User: A tryptophan sits amid the largely helical site where a 90-residue minibinder is modelled against Ribonuclease VapC from Betaproteobacteria.

The target sequence is: MYLLDTNVVSELRKGPRANEGVVSFFAALKPEDIYLAVQTIGELRRGLDTIRGRDDEDQASRVEAWLDLIVTDHAARILGFDLDCAQVWGRLLSPNPRRPIDKQIAAIGLIYNLTVVTRNTADFARTGVRLLNPFT

The starting binder is: MNAEEADKVLSAAIAKVETKSSIAAIYVFYMLEELAKLPEYFSKGDRKLLIELGDAFLQGGDPDAIVEELKKVKARFNEAAPSFGYRPHQ

A model of the two together, with the target as the first chain:
Amino acid sequence: MYLLDTNVVSELRKGPRANEGVVSFFAALKPEDIYLAVQTIGELRRGLDTIRGRDDEDQASRVEAWLDLIVTDHAARILGFDLDCAQVWGRLLSPNPRRPIDKQIAAIGLIYNLTVVTRNTADFARTGVRLLNPFT
Amino acid sequence: MNAEEADKVLSAAIAKVETKSSIAAIYVFYMLEELAKLPEYFSKGDRKLLIELGDAFLQGGDPDAIVEELKKVKARFNEAAPSFGYRPHQ
């Protein structure tokens, strides 16, 4: 069971230029194996707003349709940040307050016993969460 | 993109639509869009259809109906394949 970081999910928008390791990772997965954090949804929404700020309306419309589809069809596997997550997060911040959003995702991964899938495994170092970098 | 690569891309897109993967939907759209740029392998009608089917999946359209239509495109690709020197895997 996997919790995907934004950089892994966002790679899919590159189409034919998407990293082969990420594409292969998704080829082997069923939707049931994939969880997303609410923070990832927020980051994808921020990316959409950035695209609109550049006046690329066709791309913005496609990314918006995609995000809306995920939010609707994958809703049961989009994990919130509750009180238990917040307490783990506070402990992760104590020795090092850097990368607070990554540590929130790590806290969710720890509470739900998920492997965090990310390009940047160093960003999650010393959190104790299981990590996988699918990028090649 | 050569014929073998196009065959693999089309087959992979069909497989992802069959799993009903909303997360993969934008990837599927872009893969079908790339195939639609290949007049040497797909008719004008099929190139237009590939775009429409990719968009339909992205918009939450019925995956089973989309797979059915994509399989028809693949059948036509396979039928035409000898004319461009390719022997399909299936």
């Amino acid at each position: 069971m996997y919790l995907l970081d934004t950089n892994v999910v966002s790679e899919l928008r590159k189409g034919p230029r998407a990293n082969e390791g990420v594409v292969s990772f998704f080829a082997a997965l069923k939707p049931e194996d994939i969880y997303l954090a609410v923070q990832t949804i927020g980051e994808l929404r921020r990316g959409l707003d950035t695209i609109r700020g550049r006046d690329d309306e066709d791309q913005a419309s496609r990314v918006e349709a995609w995000l809306d589809l995920i939010v609707t069809d994958h809703a049961a596997r989009i994990l919130g940040f509750d009180l238990d997550c917040a307490q783990v997060w506070g402990r992760l911040l104590s020795p090092n307050p850097r990368r607070p959003i990554d540590k929130q995702i790590a806290a969710i991964g720890l509470i739900y016993n998920l492997t965090v899938v990310t390009r940047n495994t160093a960003d999650f170092a010393r959190t104790g969460v299981r990590l996988l970098n699918p990028f090649t | 993109m050569n014929a073998e690569e196009a065959d693999k891309v089309l087959s992979a897109a069909i497989a992802k639509v069959e799993t009903k993967s909303s997360i993969a939907a934008i990837y599927v759209f872009y893969m079908l869009e790339e195939l639609a740029k290949l007049p040497e392998y797909f008719s004008k009608g099929d190139r237009k259809l590939l775009i429409e089917l990719g968009d339909a999946f992205l918009q939450g359209g019925d995956p089973d109906a989309i797979v059915e239509e994509l399989k028809k495109v693949k059948a036509r690709f396979n039928e035409a394949a000898p004319s461009f020197g390719y022997r399909p895997h299936q």

What surrounds that tryptophan?

Expert: Target Trp66 shares the site with hydrophobic residues such as Leu12, Phe26 and Ile34, and with Arg13 and Arg62. The binder's second helix supplies most of the contacts. All structures and binding outcomes here are computed, not measured. Each design is compared with the parent sequence, meaning the best one so far.

User: Binder Tyr27, in helix 2, rests against target Leu12, Gly15 and Val23. Is the p.Tyr27Ala variant predicted to hold on more tightly?

Expert: Seemingly not; its predicted grip loosens. Alanine reaches only target Leu12, and binder Lys16 loses its hydrogen bonds to the target backbone. Removing the ring probably leaves a gap that nothing fills.

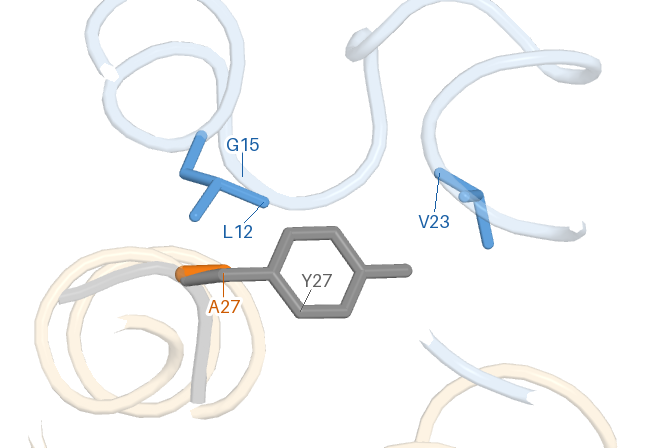
The p.Tyr27Ala swap, with the old side chain gray, the new one orange, and target Leu12, Gly15 and Val23 blue. Only one of the repeated predictions is pictured each time, with dashes for its possible hydrogen bonds; the discussion ignores those that don't recur across predictions.

User: Binder Lys16, in helix 1, hydrogen-bonds to the backbone of target Phe26 and Leu29. Suppose p.Lys16Phe were present. Would a poorer binder be expected?

Expert: No, a better one is predicted. Phenylalanine gives up those bonds and lies against target Val23, Phe26 and Ala27. Covering this nonpolar patch seems worth more than holding a flexible, charged side chain there. This design becomes the parent sequence.

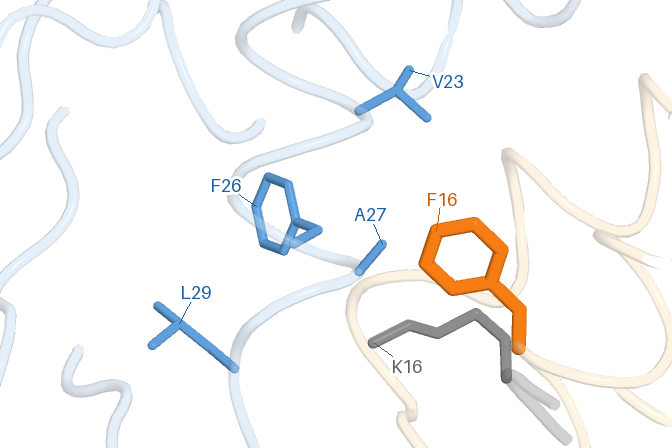
The p.Lys16Phe swap beside target Val23, Phe26, Ala27 and Leu29.

User: Binder Phe57, in helix 3, only grazes target Leu69. If I drop p.Phe57Ile from the panel, do I miss a better predicted binder?

Expert: No, it is predicted to bind about the same. Isoleucine also just brushes that leucine, so the ring apparently adds little.

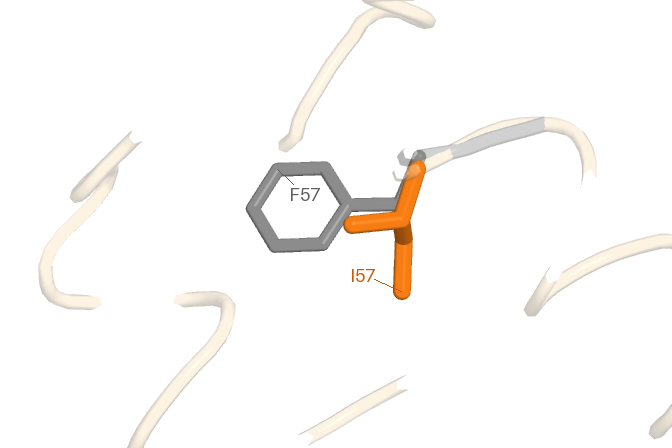
The p.Phe57Ile swap, with no target residue near enough to draw.

User: With Phe16 in the binder, its Tyr27 touches target Leu12, Gly15, Ala18 and Val23. Is the p.Tyr27Ala variant expected to bind less well than this parent sequence?

Expert: No; better binding is predicted. Alanine again keeps only target Leu12, but now binder Phe16 reaches that leucine too, while binder Val9 meets target Pro16 and binder Thr19 meets target Ala27. Plausibly, the smaller side chain lets helix 1 settle closer, which pays once phenylalanine is there to use the space. The same swap can thus have opposite effects depending on a neighbour. The parent sequence now carries both swaps.

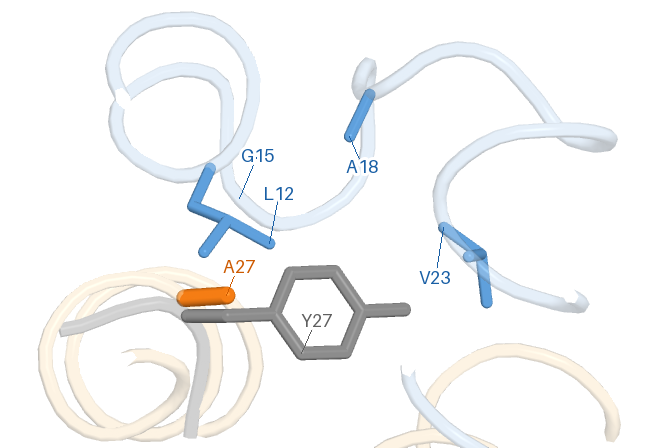
The p.Tyr27Ala swap beside target Leu12, Gly15, Ala18 and Val23.

User: Binder Leu58, in helix 3, sits against target Arg62, Ala65 and Trp66. Does p.Leu58Trp improve modelled binding?

Expert: No, it makes predicted binding worse. Tryptophan touches the same residues, but target Arg62 loses its salt bridge with binder Glu33 and its contact with binder Ile26. The bulky ring may disturb the arginine's placement.

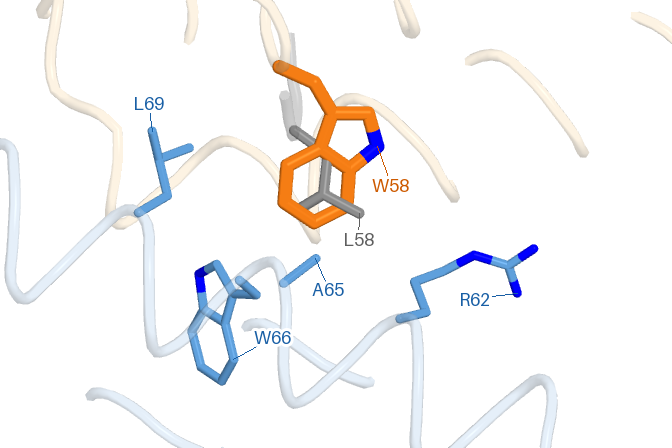
The p.Leu58Trp swap with target Arg62, Ala65, Trp66 and Leu69.

User: Binder Thr19, in helix 1, leans on target Ala27. Is the p.Thr19Asn variant expected to grip more tightly?

Expert: Seemingly not; its modelled grip stays similar. Asparagine hydrogen-bonds to the backbone of target Ala27 and Leu29, while binder Phe16 loses target Leu12. The new bonds may do little more than replace bonds to water, and the parent sequence keeps threonine.

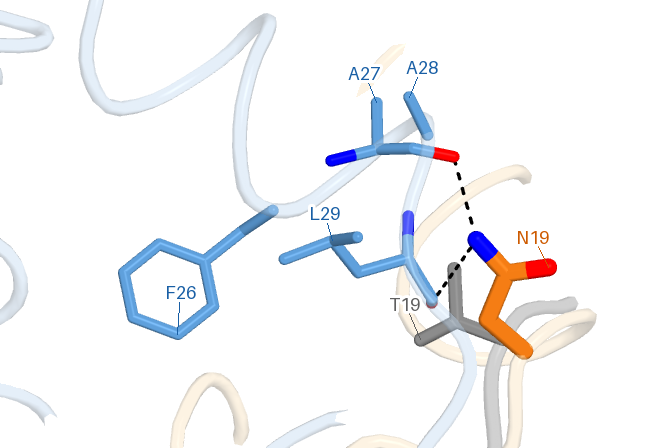
The p.Thr19Asn swap near target Phe26, Ala27, Ala28 and Leu29.

User: Binder Ala25, in helix 2, scarcely reaches target Trp66 and Leu69. Suppose p.Ala25Phe were present. Would computed binding suffer?

Expert: Yes, a far poorer binder is predicted. The ring contacts target Leu69, but binder Ile23 loses target Ile34 and binder Leu58 loses target Ala65. It probably acts as a wedge, shifting the surrounding interface.

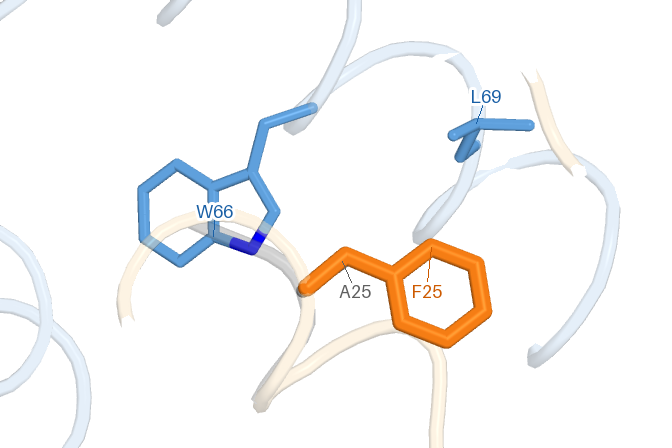
The p.Ala25Phe swap beside target Trp66 and Leu69.

User: Returning to binder Phe57 and its faint contact with target Leu69, I'm tempted to drop p.Phe57Ala. Would I miss a binder predicted to be better?

Expert: No, computed binding is about the same, and the contacts are unchanged. With isoleucine and alanine both tolerated, this position appears peripheral to the interface.

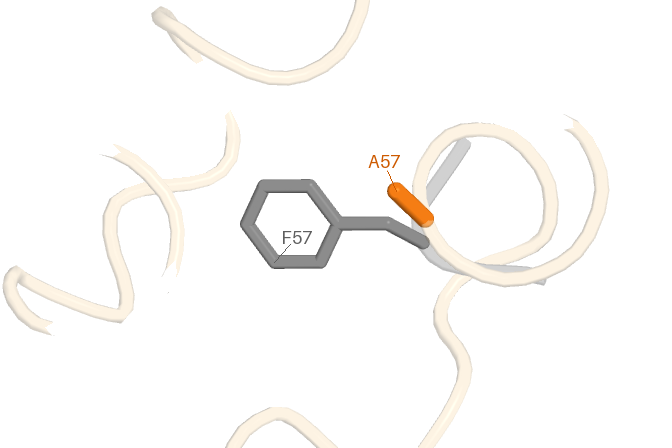
The p.Phe57Ala swap, with no target residue close enough to show.

User: Binder Gln90, at the tip of the C-terminal loop, has no lasting contact with the target. Is weaker binding predicted for p.Gln90Arg?

Expert: No, comparable binding is expected. Arginine finds no steady partner either, so its charge is presumably too remote to matter.

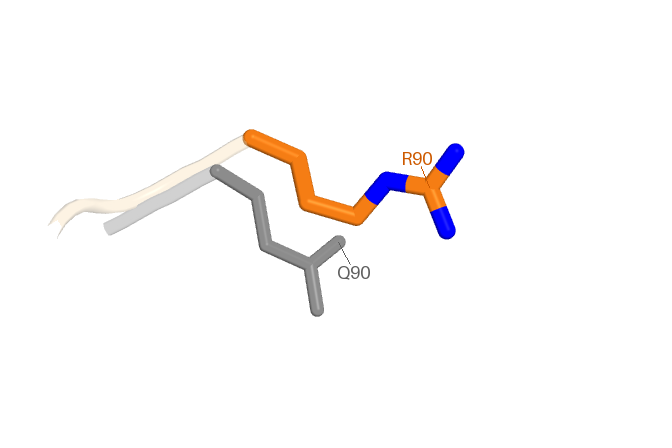
The p.Gln90Arg swap, with no target residue within drawing range.

User: Binder Ile26, in helix 2, nestles among target Leu12, Arg13, Arg62 and Trp66. Does p.Ile26Met improve predicted binding?

Expert: No, modelled binding gets worse. Methionine trades target Leu12 for Val63. Binder Ala27 also loses that leucine, and binder Tyr30 stops packing against both target arginines. Isoleucine's compact, branched shape likely supports this cluster better than a long, flexible chain.

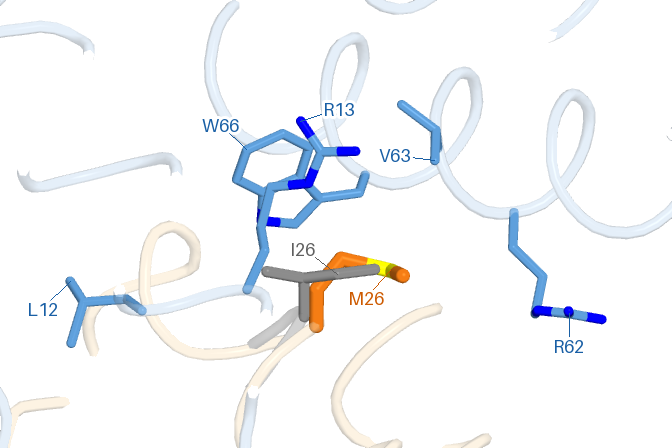
The p.Ile26Met swap among target Leu12, Arg13, Arg62, Val63 and Trp66.

User: Binder Ile23, in helix 2, contacts target Phe26, Ile34, Leu36 and His74, and its backbone hydrogen-bonds to target Trp66. Is the p.Ile23Ala variant predicted to hold on more tightly?

Expert: Seemingly not; the computed grip loosens. The backbone bond survives, but all of that side-chain packing goes. A methyl group is probably too small to fill this largely hydrophobic pocket.

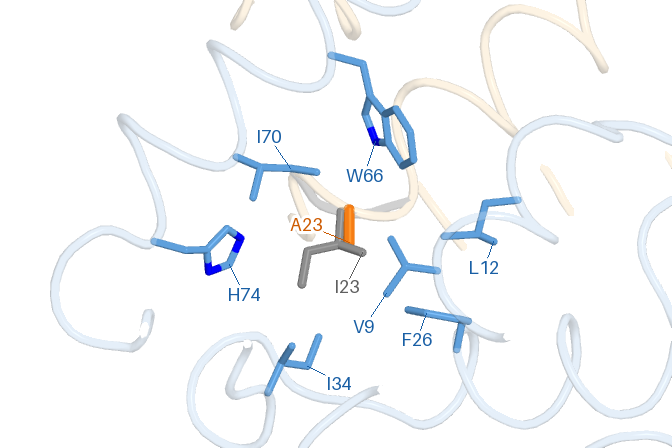
The p.Ile23Ala swap amid target residues including Phe26, Ile34, Trp66 and His74.

User: Binder Ala24, also in helix 2, lightly brushes target Leu12. Suppose p.Ala24Phe were present. Would this be modelled as a poorer binder?

Expert: Yes, a much poorer one in the prediction. The ring reaches target Leu12 and Phe26, but binder Ile23 loses target Phe26, and binder Phe16 and Thr19 both lose target Ala27. The added bulk seems to displace neighbours that already fit.

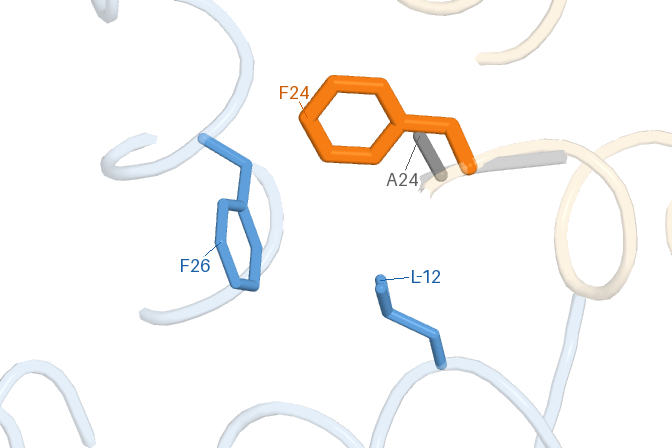
The p.Ala24Phe swap next to target Leu12 and Phe26.

User: Binder Ala12, in helix 1, hardly touches target Val23. Would leaving out p.Ala12Leu mean missing a better predicted binder?

Expert: No, it is expected to bind about the same. Leucine makes fuller contact with target Val23, while binder Phe16 loses target Leu12. The gain and loss may cancel.

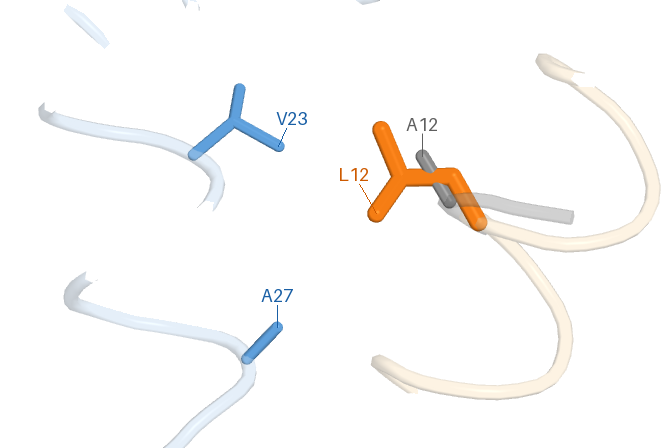
The p.Ala12Leu swap near target Val23 and Ala27.

User: Binder Ser22, early in helix 2, lies against target Leu69. Would the p.Ser22Leu variant be expected to bind less well than the parent sequence?

Expert: Yes, weaker binding is predicted. Leucine keeps that contact and adds target Asp73, while binder Phe16 loses target Leu12. That loss also occurs in neutral designs, so the cost may instead come from crowding a charged carboxylate with a greasy side chain.

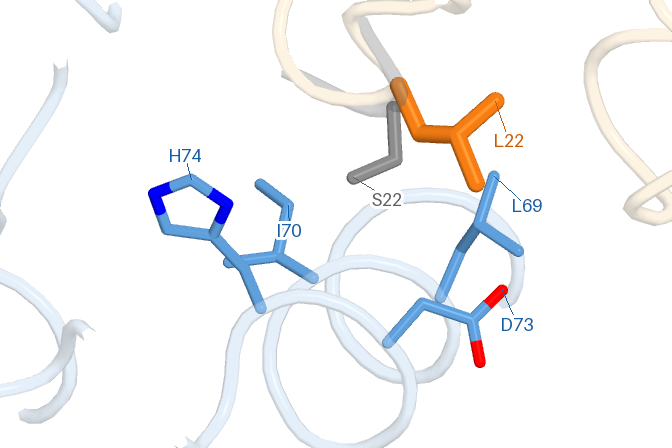
The p.Ser22Leu swap with target Leu69, Ile70, Asp73 and His74.

User: Binder Met31, in helix 2, covers Gly15 and Pro16 in a target loop. Does p.Met31Leu improve computed binding?

Expert: No, it makes predicted binding far worse. Leucine touches the same residues, but binder Val9, Phe16 and Glu33 lose their links to target Pro16, Leu12 and Arg62, respectively. A branched side chain may fit poorly where slender methionine lies, though the contacts don't fully explain so large a drop.

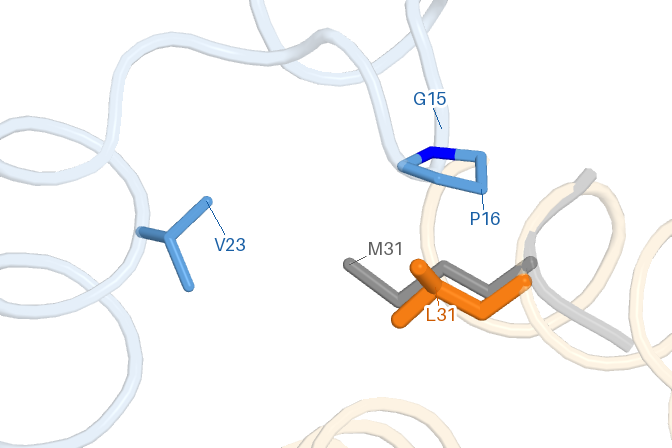
The p.Met31Leu swap beside target Gly15, Pro16 and Val23.

User: Back at binder Leu58, which touches target Arg62, Ala65 and Trp66, does p.Leu58Glu give a tighter modelled hold?

Expert: Seemingly not; the predicted hold weakens. Glutamate forms a salt bridge with target Arg62, as does binder Asp55, but binder Glu33 loses its own, and the packing against target Ala65 and Trp66 disappears. Exposed charge pairs apparently cannot replace leucine's nonpolar fit.

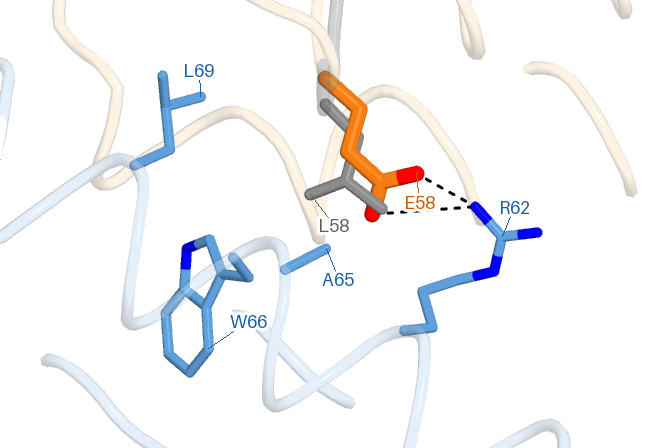
The p.Leu58Glu swap with target Arg62, Ala65, Trp66 and Leu69.

User: Binder Glu34, in helix 2, rests on target Pro16. Suppose p.Glu34Tyr were present. Would the binder be expected to be poorer?

Expert: No, it is modelled as about as good as before. Tyrosine rests on the same proline and adds no contacts, suggesting a tolerant position at the rim.

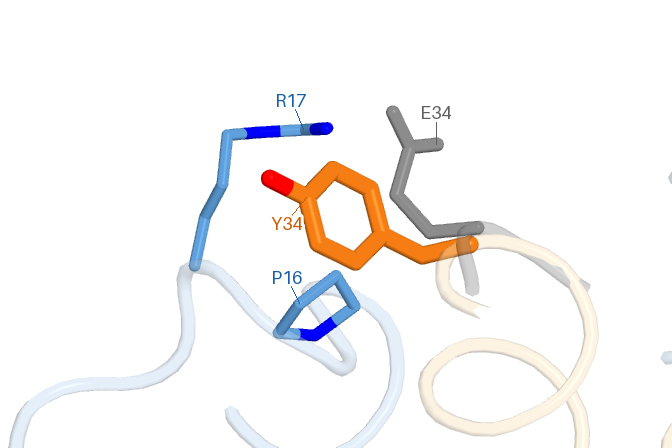
The p.Glu34Tyr swap near target Pro16 and Arg17.

User: Binder Ile23 occupies the pocket lined by target Phe26, Ile34, Leu36 and His74. I'm tempted to drop p.Ile23Ser. Would I miss a better predicted binder?

Expert: No, drop it; predicted binding declines sharply. As with alanine, only the backbone bond to target Trp66 remains. Serine probably costs more because it both underfills the pocket and puts a hydroxyl in nonpolar surroundings.

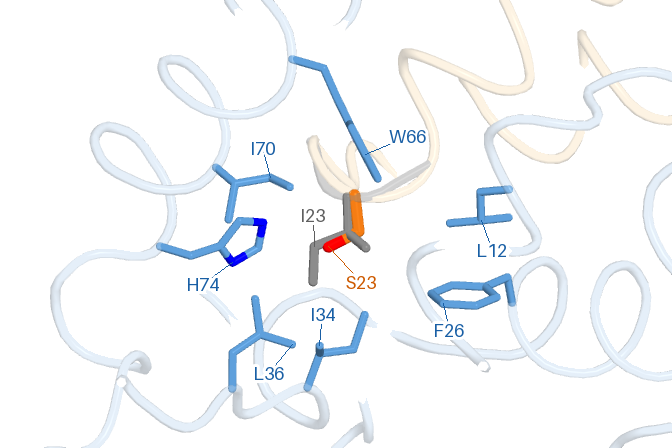
The p.Ile23Ser swap amid target residues including Phe26, Ile34, Leu36, Trp66 and His74.

User: Which design ranks highest overall?

Expert: The one carrying p.Lys16Phe and p.Tyr27Ala, which has a confidently modelled interface and is predicted to bind far better than the start.

Its sequence is: MNAEEADKVLSAAIAFVETKSSIAAIAVFYMLEELAKLPEYFSKGDRKLLIELGDAFLQGGDPDAIVEELKKVKARFNEAAPSFGYRPHQ

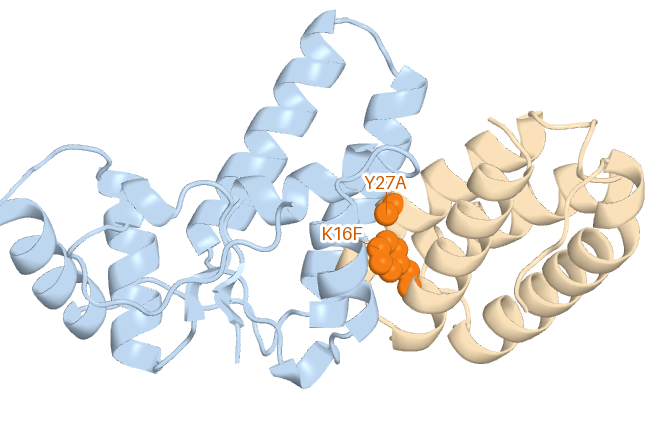
The whole final complex, with the target pale blue, the binder pale orange, and the side chains from p.Lys16Phe and p.Tyr27Ala as orange spheres.

User: What does this target want from a binder?

Expert: The predictions favor a closely fitted hydrophobic face centred on helix 2. Binder Ile23 fills the pocket by target Phe26 and Ile34 while its backbone bonds to target Trp66. Branched binder Ile26 spans target Leu12 and Trp66, and unbranched binder Met31 lies on the target loop at Gly15 and Pro16. From the flanking helices, medium-sized, nonpolar Leu58 meets target Trp66, and aromatic Phe16 covers the patch around target Val23. Alanine is favored over tyrosine at binder position 27 only with that phenylalanine present. Binder Phe29, Tyr30 and Glu33 surround target Arg62, though no swap tests them directly.

The predictions also favor keeping binder positions 22, 24 and 25 small, while positions 12, 19, 34, 57 and 90 tolerate the swaps tried. They weigh against a small or polar residue at binder position 23, a bulky or acidic one at 58, and even the conservative-looking methionine at 26 or leucine at 31.